# Designing an antibody Fv against a winged helix-turn-helix domain

The target is a winged helix-turn-helix domain-containing protein from Bacilli.

Target sequence (its residues carry no prefix): SKEYKLLVFLMEHPNRVWNKEELFESVWGFDALDTEVSTVFVHIKRIREKLKKANLSDSPIETLWGSGYRFNR

Starting Fv (heavy chain H: and light chain L:, each numbered sequentially): VH: EVQLVESGGGLVQPGGSLRLSCAASGYIIEDYPMNWVRQAPGKGLEWVGWINPKYGTTTYAADFKRRFTFSLDTSKSTAYLQMNSLRAEDTAVYYCAKLYYGKYDDIRSLDVWGQGTLVTVSS VL: DIQLTQSPSSLSASVGDRVTITCSASQDVDDWLNWYQQKPGKAPKVLIYFTDRLQSGVPSRFSGSGSGTDFTLTISSLQPEDFATYYCQQDFDGLITFGQGTKVEIK

The predicted pose of the binder on its target:
């Protein structure tokens, strides 16, 4: 799924800030004709919800408002 | 107690310039983006844009991008809005507002607002 | 640009009435929708954030609901201090927009 791919991409590049356009290109690629870049925000939300349900008290994914997302190791 | 205080409003002729200040106290200004929102007399709220003090990144609403510039002086805990080429339609009360956002969740809001400063653009 | 349309633009109500204000977004904003109250001559203040979460200090008679494109602010029993203008606001993609406002007046 795209959620899984997004999480894996972030985990493989820890402590680096990725903006939504970079994440979109890296995970959805250039072939996603009917998918908007804004879907990155929704997938991050869904990942955080699933990580919370898996009893992780702190999210490893940090939002840097206006810059992007970072997976903290 | 978190407070925001705008200043620098006043009467200016069309084509003129004015710099507004937003003095922040009660929190570390670098920790949260600062927004500017305006309200023309009798009208609704219109977002102008934000600056993230920590990274210096900015976003402007499309109508303001060429004429308005955000800046900050962290040593004075003050954000600035530079307005150039002012027009009659720029007449409004200008607010600064702090964007709260949770680094590890999806919660965001304009949680603290200043009292506003009036800019009147008139011959 | 995500447009927010509030309904109604104004309403008249009596103390004790149940008041419902709607906000429709031109695009799906998920749950990133906030509500603000503004009294004449004052700055807005946040009432509800993230669709349905009540800001600290806001009375429990205020509630929010919805998701995606359709959202509602409800005042269960209107009080004299609730006569004001209400705005919805989205920040789904970091480009903030406000609804046009709903003025709640004394009947």
């Amino acid at each position: 799924s795209k959620e899984y791919k997004l999480l894996v991409f972030l985990m493989e590049h820890p402590n680096r800030v990725w903006n939504k356009e970079e994440l979109f290109e890296s995970v959805w690629g250039f072939d996603a004709l009917d998918t908007e870049v804004s879907t990155v925000f929704v997938h991050i939300k869904r990942i955080r919800e699933k990580l919370k349900k898996a009893n992780l008290s702190d999210s490893p994914i940090e939002t840097l408002w206006g810059s992007g997302y970072r997976f903290n190791r | 107690e978190v407070q925001l205080v705008e200043s620098g409003g006043g009467l200016v002729q069309p084509g003129g310039s004015l710099r507004l200040s937003c003095a922040a106290s009660g929190y570390i200004i670098e920790d949260y983006p600062m927004n500017w929102v305006r309200q023309a007399p009798g009208k609704g709220l219109e977002w102008v844009g934000w600056i993230n003090p920590k990274y210096g990144t900015t976003t402007y609403a499309a109508d303001f991008k060429r004429r308005f510039t955000f800046s900050l002086d962290t040593s004075k805990s003050t954000a600035y809005l530079q307005m150039n080429s002012l027009r009659a339609e720029d007449t409004a009360v200008y607010y600064c507002a702090k964007l709260y956002y949770g680094k590890y969740d999806d919660i965001r809001s304009l949680d603290v607002w200043g009292q506003g400063t009036l800019v009147t653009v008139s011959s | 640009d995500i447009q927010l349309t509030q309904s109604p633009s104004s309403l008249s109500a009596s103390v004790g009435d149940r008041v419902t204000i709607t906000c429709s977004a031109s695009q799906d904003v998920d749950d990133w929708l906030n509500w603000y109250q503004q009294k004449p001559g004052k700055a807005p203040k946040v009432l509800i954030y993230f669709t349905d979460r009540l800001q600290s200090g806001v009375p429990s008679r205020f509630s929010g609901s919805g998701s995606g494109t359709d959202f509602t602010l409800t005042i269960s029993s209107l009080q004299p201090e609730d006569f004001a203008t209400y705005y919805c606001q989205q920040d789904f993609d970091g480009l903030i927009t406000f609804g046009q406002g709903t003025k709640v007046e004394i009947k």

All structures and binding changes described here are computed predictions, not observations.

## Round 1

What happens to binding in the L:Asp30→Arg + L:Gly94→Leu variant?

It is predicted to go down. In CDR-L1, L:Asp30 forms a salt bridge with target Lys45, while L:Gly94 in CDR-L3 only grazes Trp65. Arginine could repel Lys45, but the variant cannot be placed reliably, so the cause is uncertain.

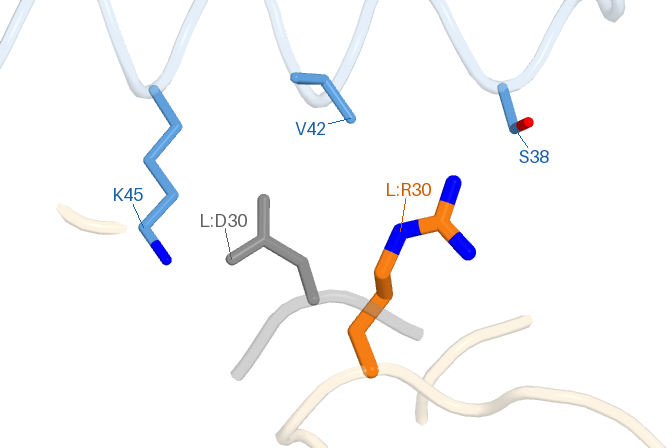
L:Asp30→Arg beside Ser38, Val42 and Lys45, with the old side chain gray, the new one orange and target residues blue. Throughout, dashed lines are the polar contacts of just the one model drawn; the text goes by what most predictions agree on, which may be fewer bonds.

## Round 2

Imagine a binder that differs from the starting design only by L:Asp30→Gly + L:Gly94→Ser. How would its affinity compare?

Predicted affinity is roughly unchanged, and the starting design stays. Glycine cannot form the salt bridge to Lys45, so that bridge may be dispensable, unless serine compensates. The modelled pose is too uncertain to tell.

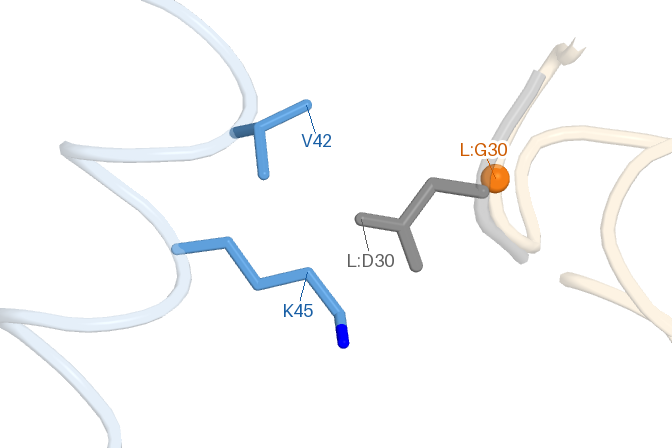
L:Asp30→Gly near target Val42 and Lys45.

## Round 3

Does the H:Tyr101→Asp + L:Asp31→Asn variant gain or lose affinity?

It loses predicted affinity. The edits remove a CDR-H3 ring that rests against target Trp65 and neutralize another salt-bridge partner of Lys45. Either could matter, and no dependable pose is available to judge by.

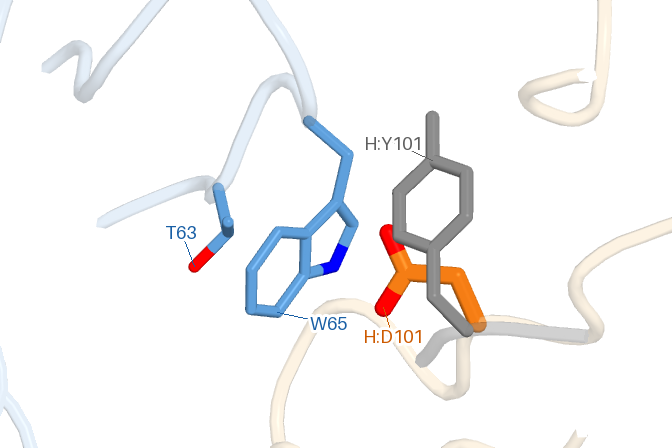
H:Tyr101→Asp near target Thr63 and Trp65.

## Round 4

Is H:Asn52→Leu + L:Gly94→Trp bad news for binding?

No, the prediction is good news, and this becomes the working design. In CDR-H2, leucine trades a hydrogen bond to the Trp65 backbone for nonpolar contact with that residue. L:Trp94 spreads across target Phe41 and the stretch from Trp65 to Tyr69, which glycine left almost untouched.

The added burial plausibly outweighs the loss of the salt bridge between H:Asp106 and Arg48, though neither edit can be credited alone.

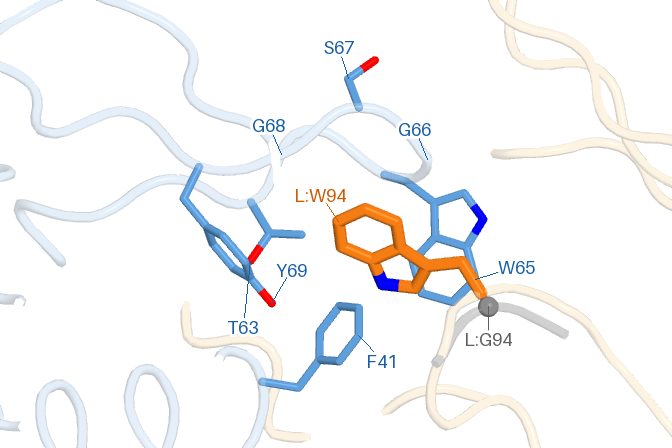
L:Gly94→Trp among target Phe41, Thr63 and Trp65 through Tyr69.

## Round 5

Would the binder bind better or worse after H:Arg108→Tyr + L:Trp94→Asp?

Far worse, by prediction. Both original side chains touch Trp65, and a small, charged aspartate seems a poor substitute for tryptophan's broad face. The new contacts are uncertain, and the tyrosine may contribute too.

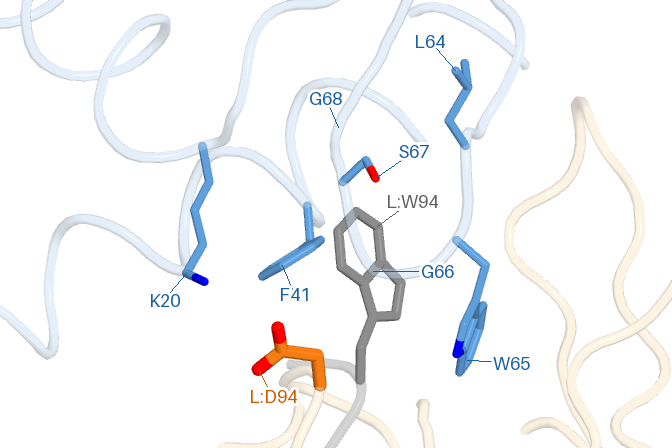
L:Trp94→Asp, overlaid on the earlier design's pose, near target Phe41, Trp65 and Gly66.

## Round 6

Does H:Leu99→Arg + L:Phe92→Trp undermine what the working design does well?

Yes, it is predicted to undermine it severely. H:Leu99 lies against Trp65, and L:Phe92 against Ser38 and Val42 on a target helix. Both replacements are larger and one is charged, so crowding or buried charge is conceivable, though no trustworthy pose emerges.

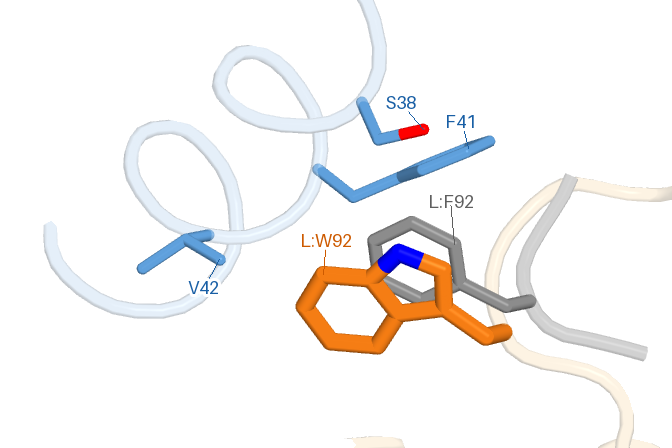
L:Phe92→Trp beside target Ser38, Phe41 and Val42.

## Round 7

What happens to binding with H:Tyr104→His + L:Asp31→Phe?

It likely drops steeply. H:Tyr104 contacts target Lys52, Asp58 and Ser59 and hydrogen-bonds to the Leu56 backbone. Histidine has a shorter reach, and phenylalanine cannot pair with the charge of Lys45. These explanations are tentative because the variant's placement is unclear.

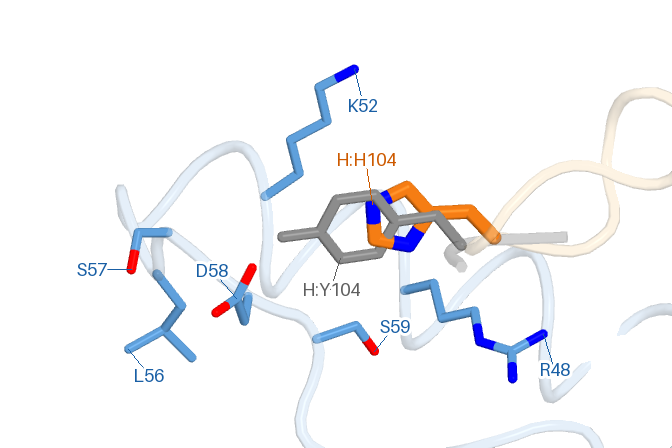
H:Tyr104→His near target Arg48, Lys52 and Leu56 through Ser59.

## Round 8

Picture the working design with only H:Lys103→Phe + H:Arg108→Ile changed. How would its affinity compare?

Expected affinity is much lower. H:Lys103 bonds to the Ser57 backbone and pairs with Asp58, while H:Arg108 lies against Trp65. The edits strip two positive charges from CDR-H3, but without a credible pose neither can be singled out.

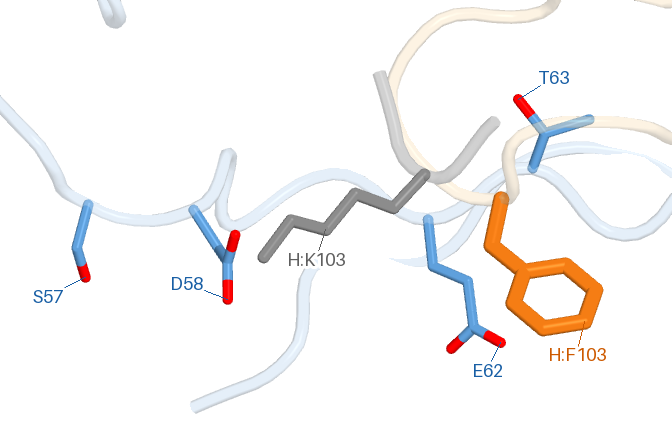
H:Lys103→Phe near target Ser57, Asp58, Glu62 and Thr63.

## Round 9

Does H:Leu99→Thr + L:Asp93→Glu gain or lose affinity relative to the working design?

It gains predicted affinity, and both edits carry forward. Threonine keeps the contact with Trp65. Glutamate, one carbon longer than aspartate, still touches Phe41 and now hydrogen-bonds to Ser38, while L:Asp30 settles against Lys45 again. The extra reach is a plausible source of the gain.

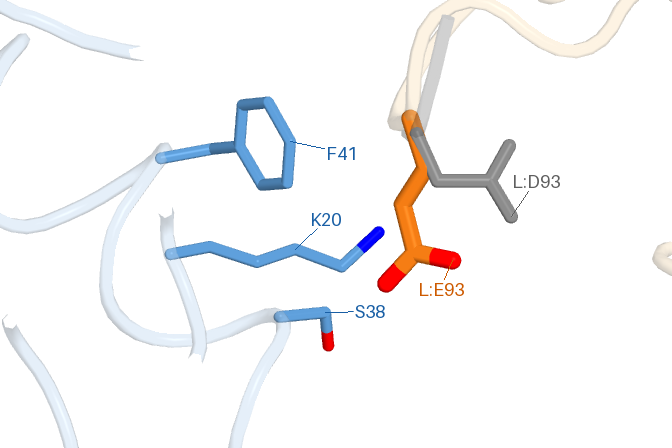
L:Asp93→Glu near target Lys20, Ser38 and Phe41.

## Round 10

Is H:Tyr104→Phe + H:Asp106→Pro bad news for binding?

Yes, very bad news in the model. H:Tyr104 now lies along target Ser59, Ile61 and Glu62, and H:Asp106 again pairs with Arg48. The edits remove a hydroxyl and that acidic partner, and proline may distort CDR-H3. The resulting pose is unresolved.

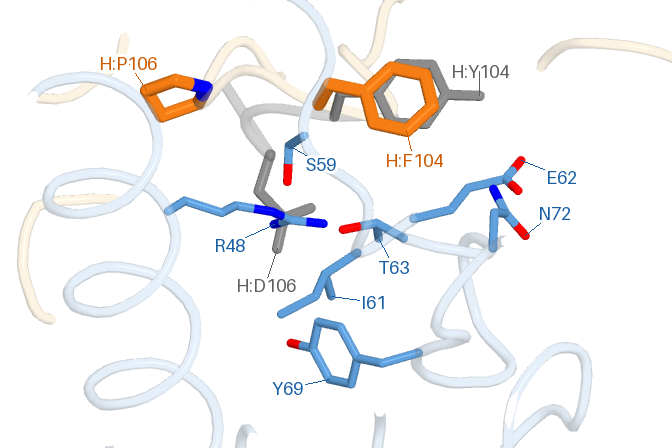
H:Tyr104→Phe + H:Asp106→Pro near target Arg48, Ser59, Ile61, Glu62 and Thr63.

## Round 11

Would binding be better or worse after L:Asp31→Arg + L:Phe50→Glu?

Worse, the model suggests. Arginine replaces the salt bridge to Lys45 with a nearby positive charge. In CDR-L2, glutamate hardly reaches the lysine that phenylalanine leaned on, so it apparently offers little compensation. L:Glu93 also leaves Ser38 for a salt bridge with Lys20.

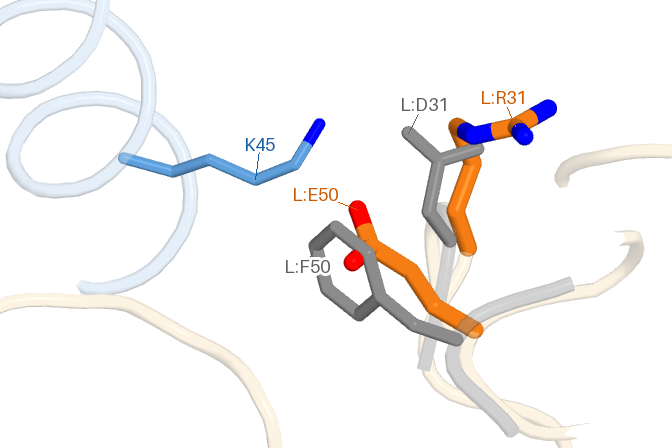
L:Asp31→Arg + L:Phe50→Glu around target Lys45.

## Round 12

Does H:Pro33→Thr + H:Tyr101→Glu undermine the working design?

Yes, predicted binding suffers greatly. Both new residues, in CDR-H1 and CDR-H3, still touch Trp65, but position 101 loses Thr63, H:Leu52 loses Trp65, and L:Glu93 loses its hydrogen bond to Ser38. Polar side chains probably enclose the target's tryptophan less well than the rings they replace.

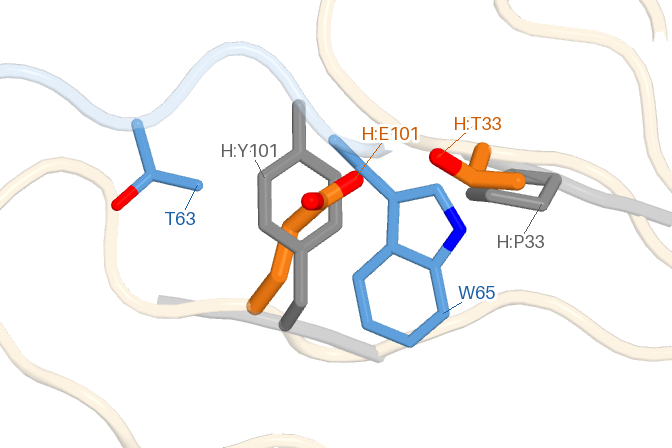
H:Pro33→Thr + H:Tyr101→Glu beside target Thr63 and Trp65.

## Round 13

What happens to binding in the L:Glu93→Tyr + L:Trp94→Met variant?

It is expected to fall sharply. Tyrosine keeps Phe41 but gives up the hydrogen bond to Ser38. Methionine retains only Trp65 from a patch that included Phe41, Thr63, Gly66 and Ser67, suggesting that a flexible nonpolar chain cannot stand in for a broad ring.

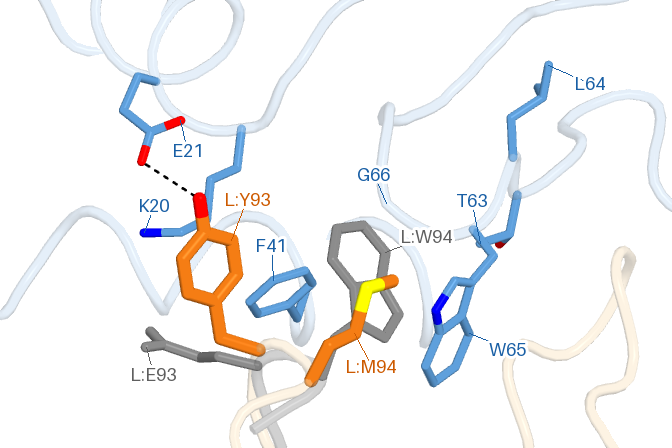
L:Glu93→Tyr + L:Trp94→Met near target Phe41, Thr63, Trp65 and Gly66.

## Round 14

Suppose the working design changes only by H:Thr99→Leu + H:Lys103→Phe. How would its affinity compare?

Predicted affinity is higher, and both edits are kept. The restored leucine touches Trp65, as threonine did. Phenylalanine preserves the backbone-to-backbone hydrogen bond with Thr63 but loses lysine's links to Glu62 and Arg48, while H:Tyr104 gains a hydrogen bond to Asn72.

These contacts do not clearly explain the gain. H:Phe103 also appeared in round 8, so that loss may reflect H:Arg108→Ile or the different background.

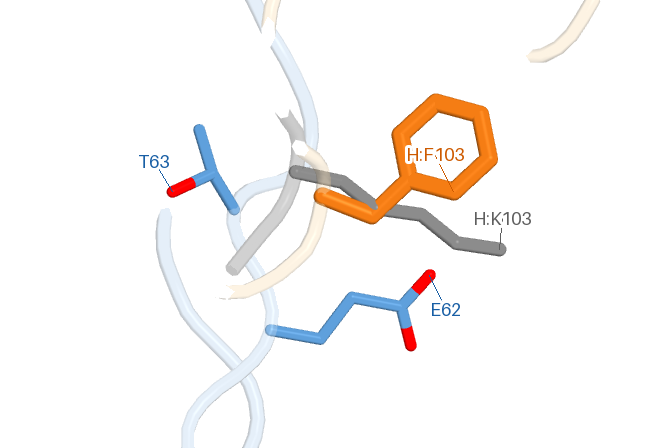
H:Lys103→Phe beside target Glu62 and Thr63.

## Round 15

Does the H:Phe103→Lys + L:Trp94→Glu variant gain or lose affinity?

It loses a great deal of predicted affinity. Lysine keeps the Thr63 backbone bond and touches Glu62 again. Glutamate contacts Trp65 and bonds to the Gly66 backbone but abandons the rest of tryptophan's patch. H:Tyr104 loses Asn72, and a new salt bridge between H:Asp105 and Arg48 does not rescue the variant. Since earlier working designs carried H:Lys103, the missing tryptophan is the likelier main cause.

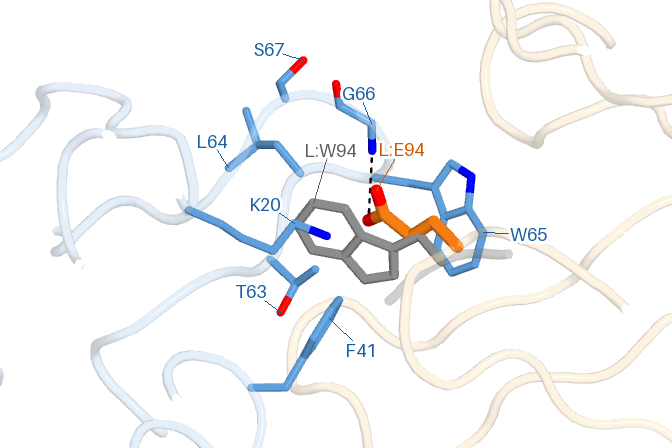
L:Trp94→Glu near target Phe41 and Thr63 through Ser67.

## Round 16

Is H:Tyr55→Lys + H:Arg108→Lys bad news for binding?

Yes, the predicted loss is large. In CDR-H2, position 55 exchanges its nonpolar contact with Leu64 for a hydrogen bond to Ser67. H:Lys108 still touches Trp65 but lacks arginine's flat guanidinium group, which can stack on aromatic rings. Either edit may weaken the packing here.

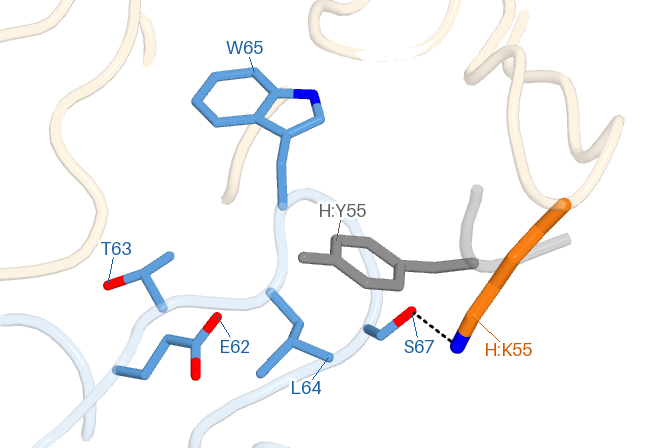
H:Tyr55→Lys near target Leu64, Trp65 and Ser67.

## The resulting design

The best design is that of round 14, carrying H:Asn52→Leu + H:Lys103→Phe + L:Asp93→Glu + L:Gly94→Trp. It is predicted to bind far better than the starting Fv, and its interface is modelled with confidence.

Final sequences: VH: EVQLVESGGGLVQPGGSLRLSCAASGYIIEDYPMNWVRQAPGKGLEWVGWILPKYGTTTYAADFKRRFTFSLDTSKSTAYLQMNSLRAEDTAVYYCAKLYYGFYDDIRSLDVWGQGTLVTVSS VL: DIQLTQSPSSLSASVGDRVTITCSASQDVDDWLNWYQQKPGKAPKVLIYFTDRLQSGVPSRFSGSGSGTDFTLTISSLQPEDFATYYCQQDFEWLITFGQGTKVEIK

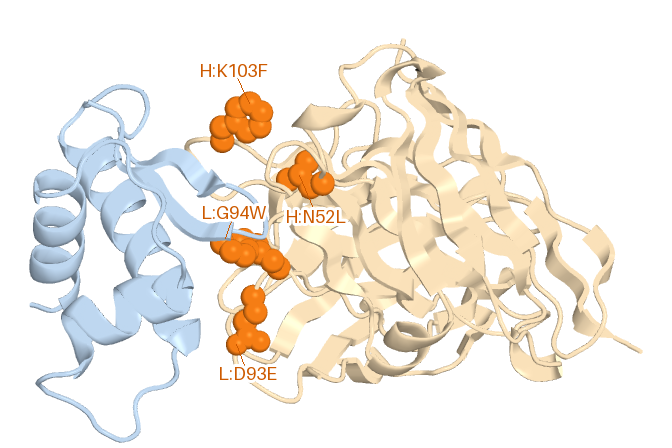
The whole final complex, with the target pale blue, the binder pale orange and side chains that differ from the start as orange spheres.

## What this target wants from a binder

Because edits came in pairs, preferences at single positions are inferences. Above all, the predictions favor enclosing target Trp65 with rings and nonpolar surfaces: H:Pro33, H:Trp50, H:Leu52, H:Tyr101, the flat end of H:Arg108, and leucine or threonine at H:99. L:Trp94 extends this cover to Phe41 and Gly66 through Tyr69, and H:Tyr55 covers Leu64.

Along the target's strand, they favor a backbone bond from H:Phe103 to Thr63, with H:Tyr104 against Ile61 and Glu62. On the helix, they favor aromatic L:Trp32, L:Phe50 and L:Phe92 around Phe41, Val42 and Lys45. Acidic side chains complete the fit: L:Asp31 at Lys45, H:Asp106 at Arg48 and L:Glu93 reaching Ser38. L:Asp30 appears less essential.

The predictions argue against positive charge facing Lys45, acids in place of the aromatics around Trp65, and replacing L:Trp94, H:Tyr104 or H:Arg108. Every variant with such a change fares worse in the model, even when it adds a hydrogen bond or salt bridge.